Designing a minibinder against a Leptospira PF06252 protein

The target is a PF06252 family protein from Leptospira, or possibly one domain of it. Its site is mostly helical and mixes nonpolar, polar and charged side chains.

Target sequence: MSSLSQVWTLKSKAGISEENFRILIESVSKQQSSKKLSKVQLEKLAQAIYELHPELKKKKNGHRTPNKYKSIPKNVSNLTSILTPDQNELIKNLVTALNLSGNYENLSTDSLPVRMFSKSLKELSRHEAQSVTEALKGMLIRENQEQFDKLLKSGFSRTESIFKTLRLILVKGMGV

Starting binder, with 64 residues and three helices: SLAFLRRLASSSPSQRRRRRRLFRFISRVTDALIARAAGGGLSDEEDNRQFSAFFRRISDFASQ

The two are predicted to dock like this:
Amino acid sequence: MSSLSQVWTLKSKAGISEENFRILIESVSKQQSSKKLSKVQLEKLAQAIYELHPELKKKKNGHRTPNKYKSIPKNVSNLTSILTPDQNELIKNLVTALNLSGNYENLSTDSLPVRMFSKSLKELSRHEAQSVTEALKGMLIRENQEQFDKLLKSGFSRTESIFKTLRLILVKGMGV
Amino acid sequence: SLAFLRRLASSSPSQRRRRRRLFRFISRVTDALIARAAGGGLSDEEDNRQFSAFFRRISDFASQ
């Protein structure tokens, strides 16, 4: 069972800002304060912190590092910050491409964020937005699996094959 | 954004000509980005930059 003091220790070790910590608290409860979390909610909160900062779990106490005070890698900030405008635009464009493929008429930009993370698009972290982006690419592949496999067999890479598939979708969307 | 594609589907003859120009441009942009992606071992972030560039170039071209 995780105590409130243990969660505060993890917050400090991970260098999580107060704003991001309140977001984490909201993700396991409907509150913005840690004050009245149940023991189950405290366990979920500790686990959420460990998922964002697995170094706190895997490294054990044998390697006592000052990492939390010297510099935070850019990758850590990407895990706790809301998505960038570029990520937002990319997700919207991928959703439009899926809708043009003909198998989705009303896929919304919130469909995967809600299904995957119980969040709207604008509420996603940068890490969560990357996960949604990869899921959308997977949906594009599956909706066009025969064409995609044919391109791979012809020797094109995965990325090349997705671009060629996307071109076909966009051409069809222009009213061929 | 790609919203302009729906407008091009409703067509006068001038929109059909514009669709052909746009199709040729999309094909060239696709080929250029594929050449940059040779090897296929790109990180997720590198991939996403290429997809973002693809969509931006198409939107920019279509807005001319």
């Amino acid at each position: 069972m995780s105590s409130l003091s243990q969660v505060w220790t993890l917050k400090s070790k991970a260098g999580i800002s107060e704003e991001n910590f309140r977001i984490l608290i909201e993700s396991v409860s409907k509150q913005q304060s840690s004050k009245k979390l149940s023991k189950v909610q405290l366990e979920k909160l500790a686990q959420a912190i460990y998922e964002l900062h697995p170094e706190l779990k895997k490294k054990k106490n044998g390697h006592r590092t000052p990492n939390k005070y010297k510099s935070i890698p850019k990758n850590v900030s990407n895990l706790t910050s809301i998505l960038t405008p570029d990520q937002n635009e990319l997700i919207k464009n991928l959703v439009t491409a899926l809708n043009l493929s003909g198998n989705y008429e009303n896929l919304s930009t919130d469909s995967l964020p809600v299904r995957m993370f119980s969040k709207s698009l604008k509420e996603l972290s940068r890490h969560e937005a990357q996960s949604v982006t990869e899921a959308l690419k997977g949906m594009l592949i599956r909706e066009n699996q025969e064409q995609f496999d044919k391109l791979l067999k012809s020797g094109f890479s995965r990325t090349e094959s997705i671009f060629k598939t996307l071109r076909l979708i966009l051409v069809k969307g222009m009213g061929v | 954004s790609l919203a302009f594609l729906r407008r091009l589907a409703s067509s006068s003859p001038s929109q059909r000509r514009r669709r052909r120009r746009l199709f040729r441009f999309i094909s060239r942009v696709t080929d250029a980005l594929i050449a940059r992606a040779a090897g296929g071992g790109l990180s997720d972030e590198e991939d996403n930059r290429q997809f973002s560039a693809f969509f931006r170039r198409i939107s920019d071209f279509a807005s001319q």

Every structure and every effect on binding described here comes from computation, not experiment. Each design makes one substitution in the reference, the best design so far, which at first is the starting binder.

Q: Binder F54, in helix 3, rests against target F163, L166 and L170. How is predicted binding affected by F to Y at position 54?

A: It isn't, really, and the reference stays. Tyrosine touches the same residues, which suggests that the ring does the work and the added hydroxyl is tolerated.

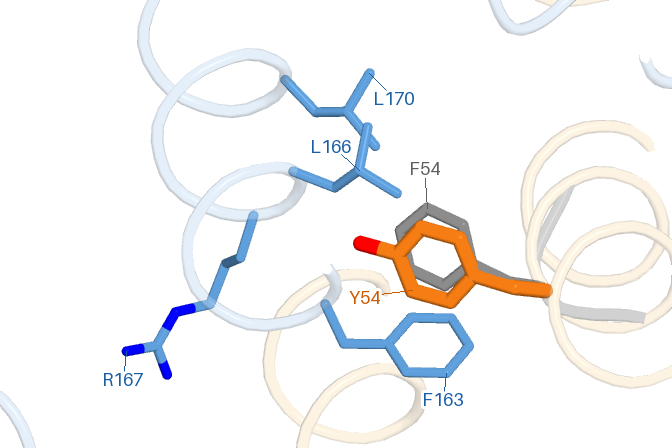
F to Y at position 54, with the old side chain gray, the new one orange, and target F163, L166, R167 and L170 blue. Here and below, any dashes link polar atoms that lie close in one sampled model; the text goes by what most predictions agree on, which may be fewer bonds.

Q: Binder F55, in helix 3, sits among target L90, N93, L94 and L166. Is F to K at position 55 positive, negative or null for predicted affinity?

A: Strongly negative, so F55 stays. The binder can no longer be placed with confidence, probably because burying a charge among leucines is costly.

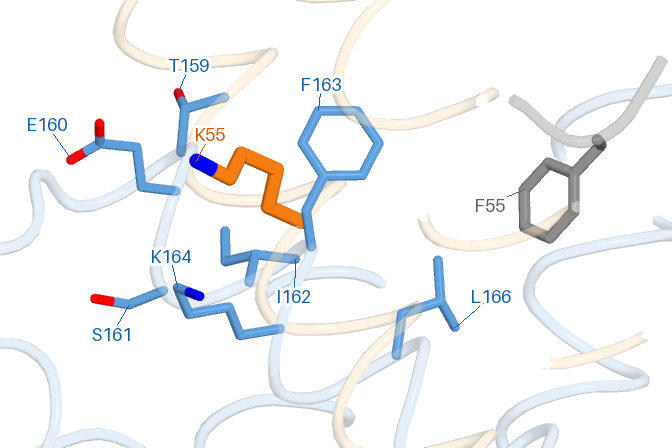
F to K at position 55, overlaid on the reference pose, with target residues including I162, F163 and L166.

Q: Binder D44, in helix 3, touches target Q130 and lies near the like charge of target E134. What is the binding consequence of D to L at position 44?

A: Predicted binding is essentially unaltered, and D44 stays. Leucine leans on target E134 without the repulsion, so that repulsion may cost little.

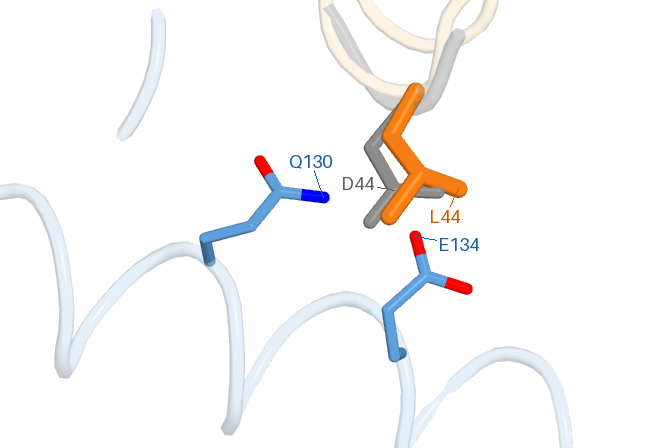
D to L at position 44, with target Q130 and E134.

Q: Binder S52, in helix 3, only grazes target D86 and L90. How is predicted binding affected by S to L at position 52?

A: Very positively, and this design becomes the reference. Leucine lies against target D86, E89 and L90, probably filling space that serine leaves open. Binder R56 also gains a salt bridge to target D86, though that bridge appears in earlier designs without benefit.

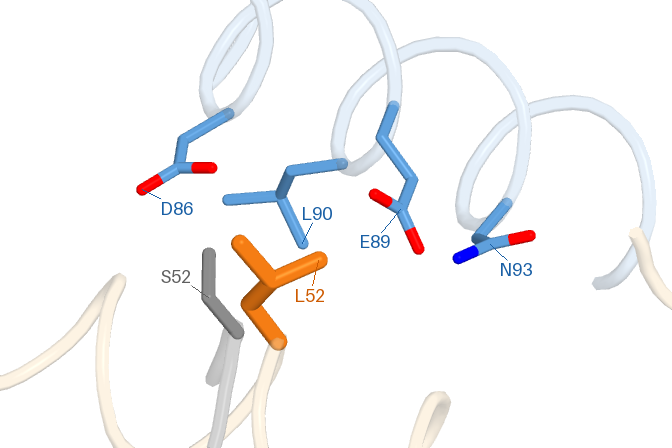
S to L at position 52, with target D86, E89, L90 and N93.

Q: Binder I34, in helix 2, contacts target T159, E160 and F163. How would you rate I to E at position 34 for affinity?

A: Negative, by prediction, so I34 stays. Glutamate still touches target E160 and forms a salt bridge with K164, but leaves T159 and F163. The charge pair apparently cannot replace nonpolar bulk.

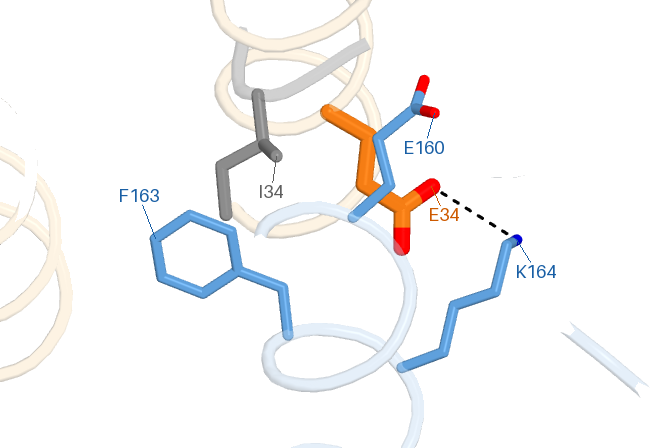
I to E at position 34, with target E160, F163 and K164.

Q: Binder F4, in helix 1, has no consistent contact with the target. What does F to W at position 4 mean for binding?

A: Reduced binding is predicted, and F4 stays. Tryptophan finds no lasting partner either. Some helix 2 contacts change, but they do not clearly explain the loss.

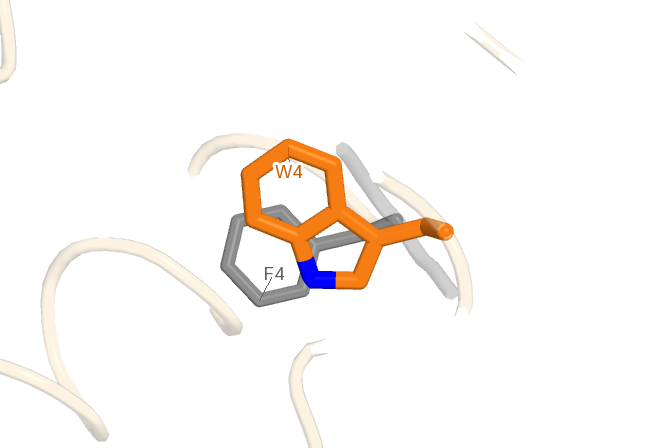
F to W at position 4, with no target residue close enough to draw.

Q: Binder N48, in helix 3, touches target L90 and hydrogen bonds to target Q130 and K137. How is predicted binding affected by N to Y at position 48?

A: Very negatively, so N48 stays. No reliable pose emerges. The large ring probably cannot fit where the compact amide makes its hydrogen bonds.

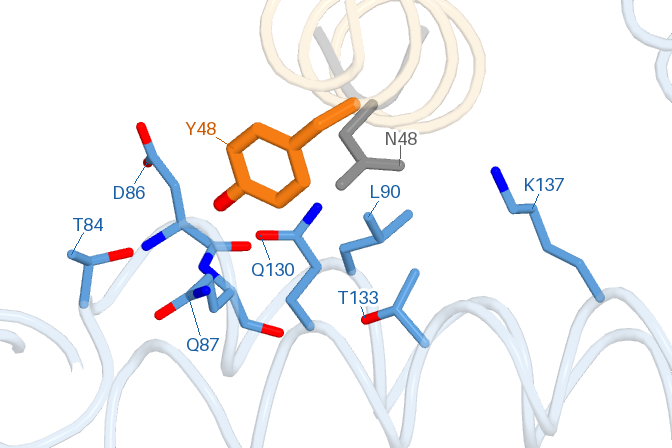
N to Y at position 48, with target residues including L90, Q130 and K137.

Q: Binder F51, in helix 3, meets target K137, T159, I162 and F163. Is F to L at position 51 positive, negative or null for predicted affinity?

A: Null, most likely, and F51 stays. Leucine reaches only target K137 and F163, so a smaller nonpolar side chain seems sufficient.

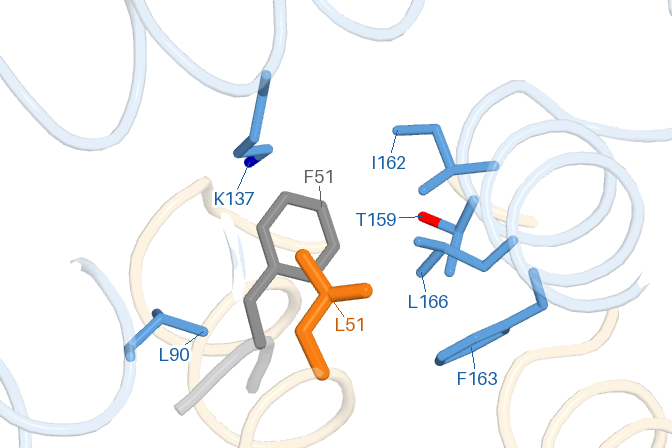
F to L at position 51, with target residues including K137, T159, I162 and F163.

Q: Binder I34 still lies against target T159, E160 and F163. What is the binding consequence of I to A at position 34?

A: Predicted binding is reduced, and I34 stays. Alanine touches only target E160, and the binder shifts. As with glutamate, losing a sizeable hydrophobic side chain is the likely cause.

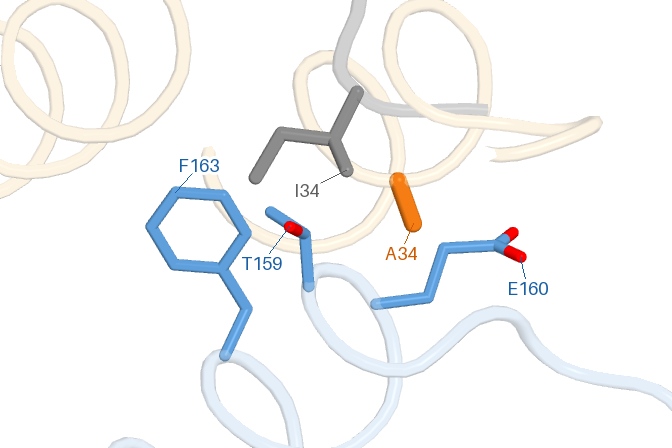
I to A at position 34, with target T159, E160 and F163.

Q: Binder F55 contacts target L90, N93, L94 and L166. How is predicted binding affected by F to H at position 55?

A: Very negatively, so F55 stays. The binder's placement becomes uncertain. Histidine is aromatic but smaller and more polar, so together with lysine it suggests that this patch needs hydrophobicity.

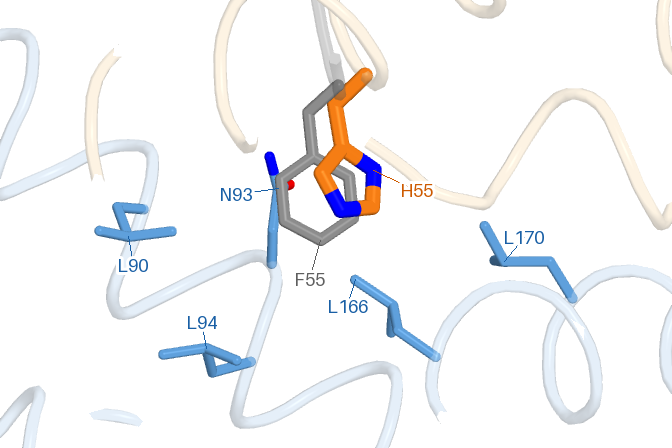
F to H at position 55, with target L90, N93, L94, L166 and L170.

Q: Binder F23, in helix 2, touches target R167, L170, V171 and M174. How would you rate F to I at position 23 for affinity?

A: Positive, by prediction, and this becomes the reference. Isoleucine contacts target V171, M174 and V176, while binder R28 and L33 gain contacts with target I23 and F163, respectively. The compact, branched side chain may let the helix settle better.

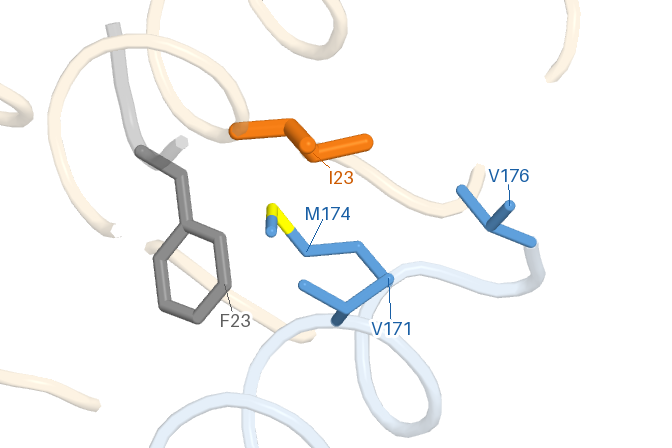
F to I at position 23, with target V171, M174 and V176.

Q: Binder R6, in helix 1, hydrogen bonds to the backbone of target N99 and touches target L100. What does R to H at position 6 mean for binding?

A: Predicted binding is about the same, and R6 stays. Histidine holds neither contact, which suggests that they contribute little.

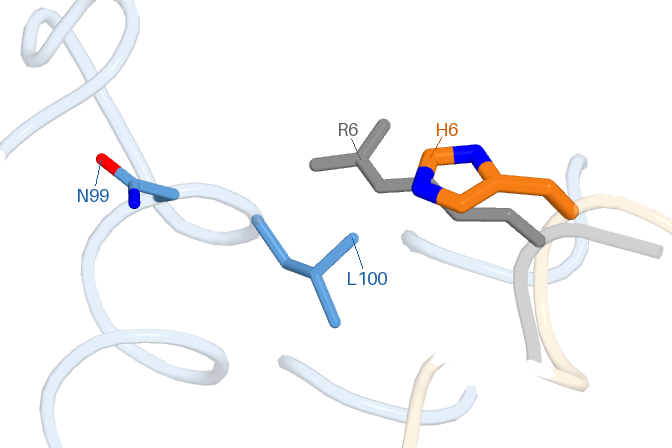
R to H at position 6, with target N99 and L100.

Q: Binder R36, in helix 2, just brushes target N20, L52 and H53. How is predicted binding affected by R to L at position 36?

A: Hardly at all, so R36 stays. Leucine makes no persistent contact, and a hydrophobic side chain presumably offers little without a surface to cover.

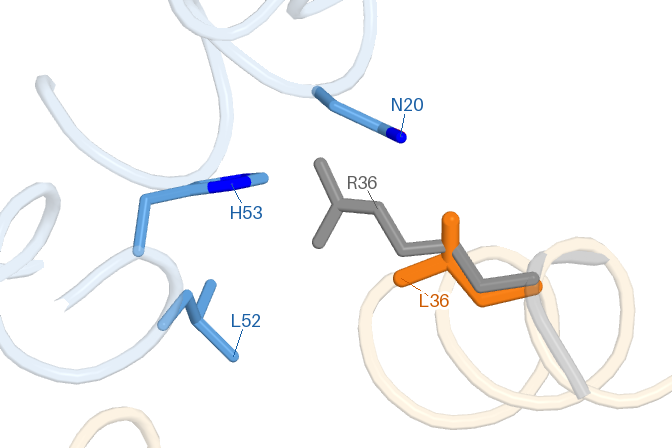
R to L at position 36, with target N20, L52 and H53.

Q: In the current reference, binder F51 touches target L166 as well as K137, T159, I162 and F163. Is F to L at position 51 positive, negative or null for predicted affinity here?

A: Null, most likely, and F51 stays. Leucine again keeps target K137 and F163, supporting the idea that the ring is dispensable.

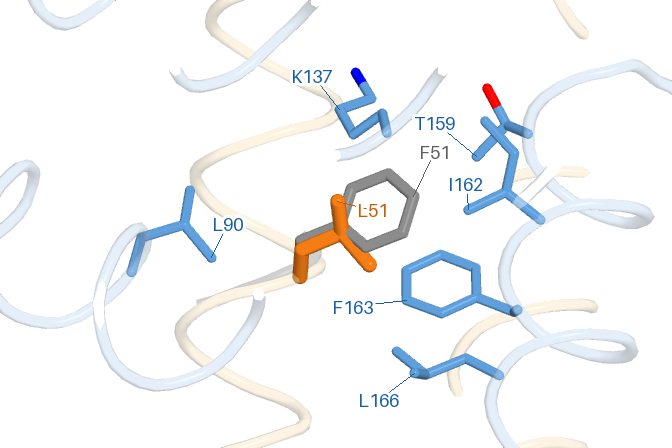
F to L at position 51, with target residues including K137, F163 and L166.

Q: Binder F25, in helix 2, lies across target I23, E26 and S27. What is the binding consequence of F to E at position 25?

A: Greatly reduced binding is predicted, so F25 stays. Glutamate has no stable contact, and binder R28 loses its salt bridge to target E26. Lost packing and repulsion from that same target glutamate are plausible causes.

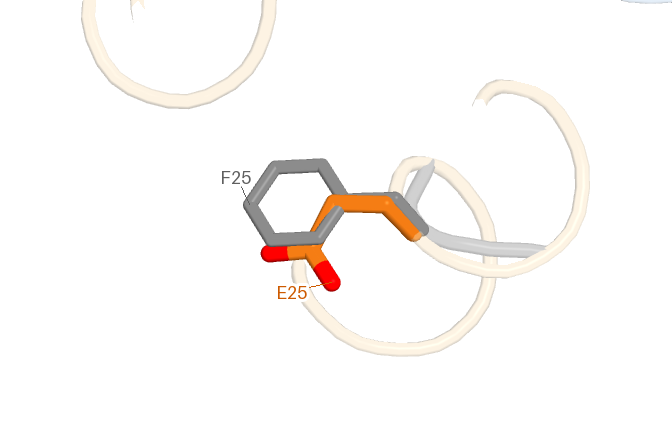
F to E at position 25, with no target residue close enough to draw.

Q: Binder S27, in helix 2, scarcely reaches target R167. How is predicted binding affected by S to N at position 27?

A: Not appreciably, and the serine stays. Asparagine hydrogen bonds to target R167, but may merely replace a bond to water.

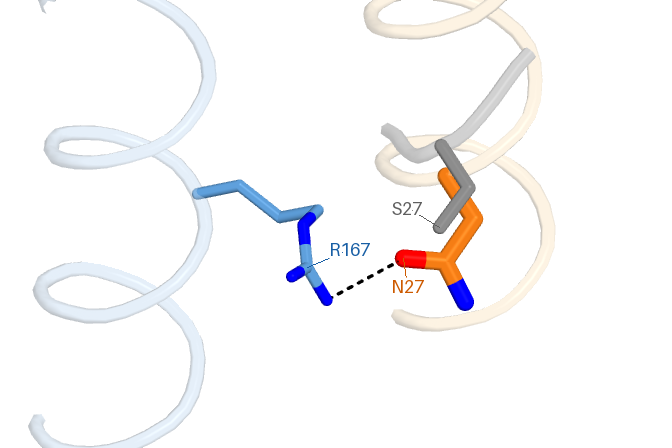
S to N at position 27, with target R167.

Q: Binder Q50, in helix 3, rests on target F163. How would you rate Q to L at position 50 for affinity?

A: Positive, by prediction, and this becomes the reference. Leucine touches the same ring and probably suits it better than a polar amide does. Binder A37 also gains a backbone hydrogen bond to target S157, and binder R49 and R56 reach target E51.

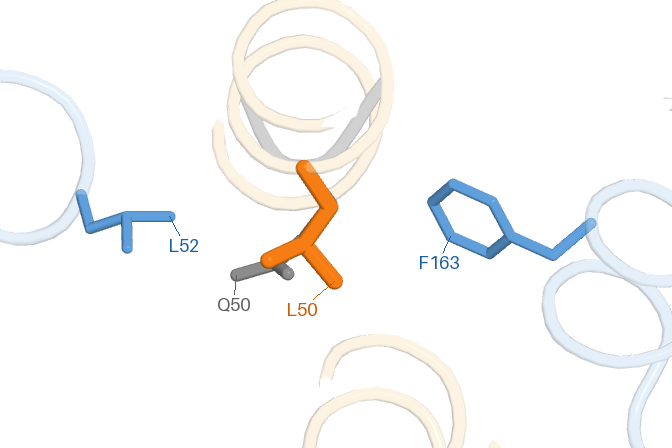
Q to L at position 50, with target L52 and F163.

The best design overall combines S to L at position 52, F to I at position 23 and Q to L at position 50. It is predicted to bind far better than the starting binder.

Final sequence: SLAFLRRLASSSPSQRRRRRRLIRFISRVTDALIARAAGGGLSDEEDNRLFLAFFRRISDFASQ

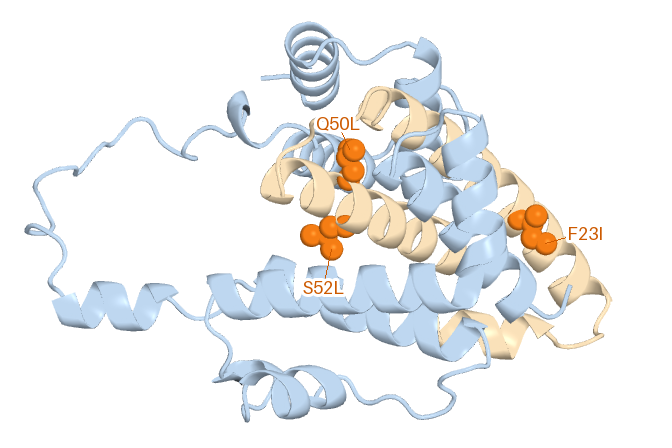
The final complex, with the target pale blue, the binder pale orange and the substituted side chains as orange spheres.

The predictions favor nonpolar packing from binder helices 2 and 3. They prefer leucine at position 52 against target D86, E89 and L90, leucine at 50 against target F163, and isoleucine at 23 beside target V171 and M174. They also favor keeping binder F55 among the target's leucines, binder F25 on target I23, E26 and S27, and binder I34 near target E160 and F163. Binder N48 supplies a compact amide for hydrogen bonding to target Q130. There is some freedom at binder position 51, which accepts phenylalanine or leucine, and at 54, which accepts phenylalanine or tyrosine.

On the binder, the predictions disfavor charged or polar replacements at 55, glutamate at 25, a bulky ring at 48, and a small or acidic side chain at 34. Tryptophan at 4 also fares worse, for unclear reasons. An added hydrogen bond or salt bridge does not guarantee better predicted binding, least of all when it costs nonpolar contact.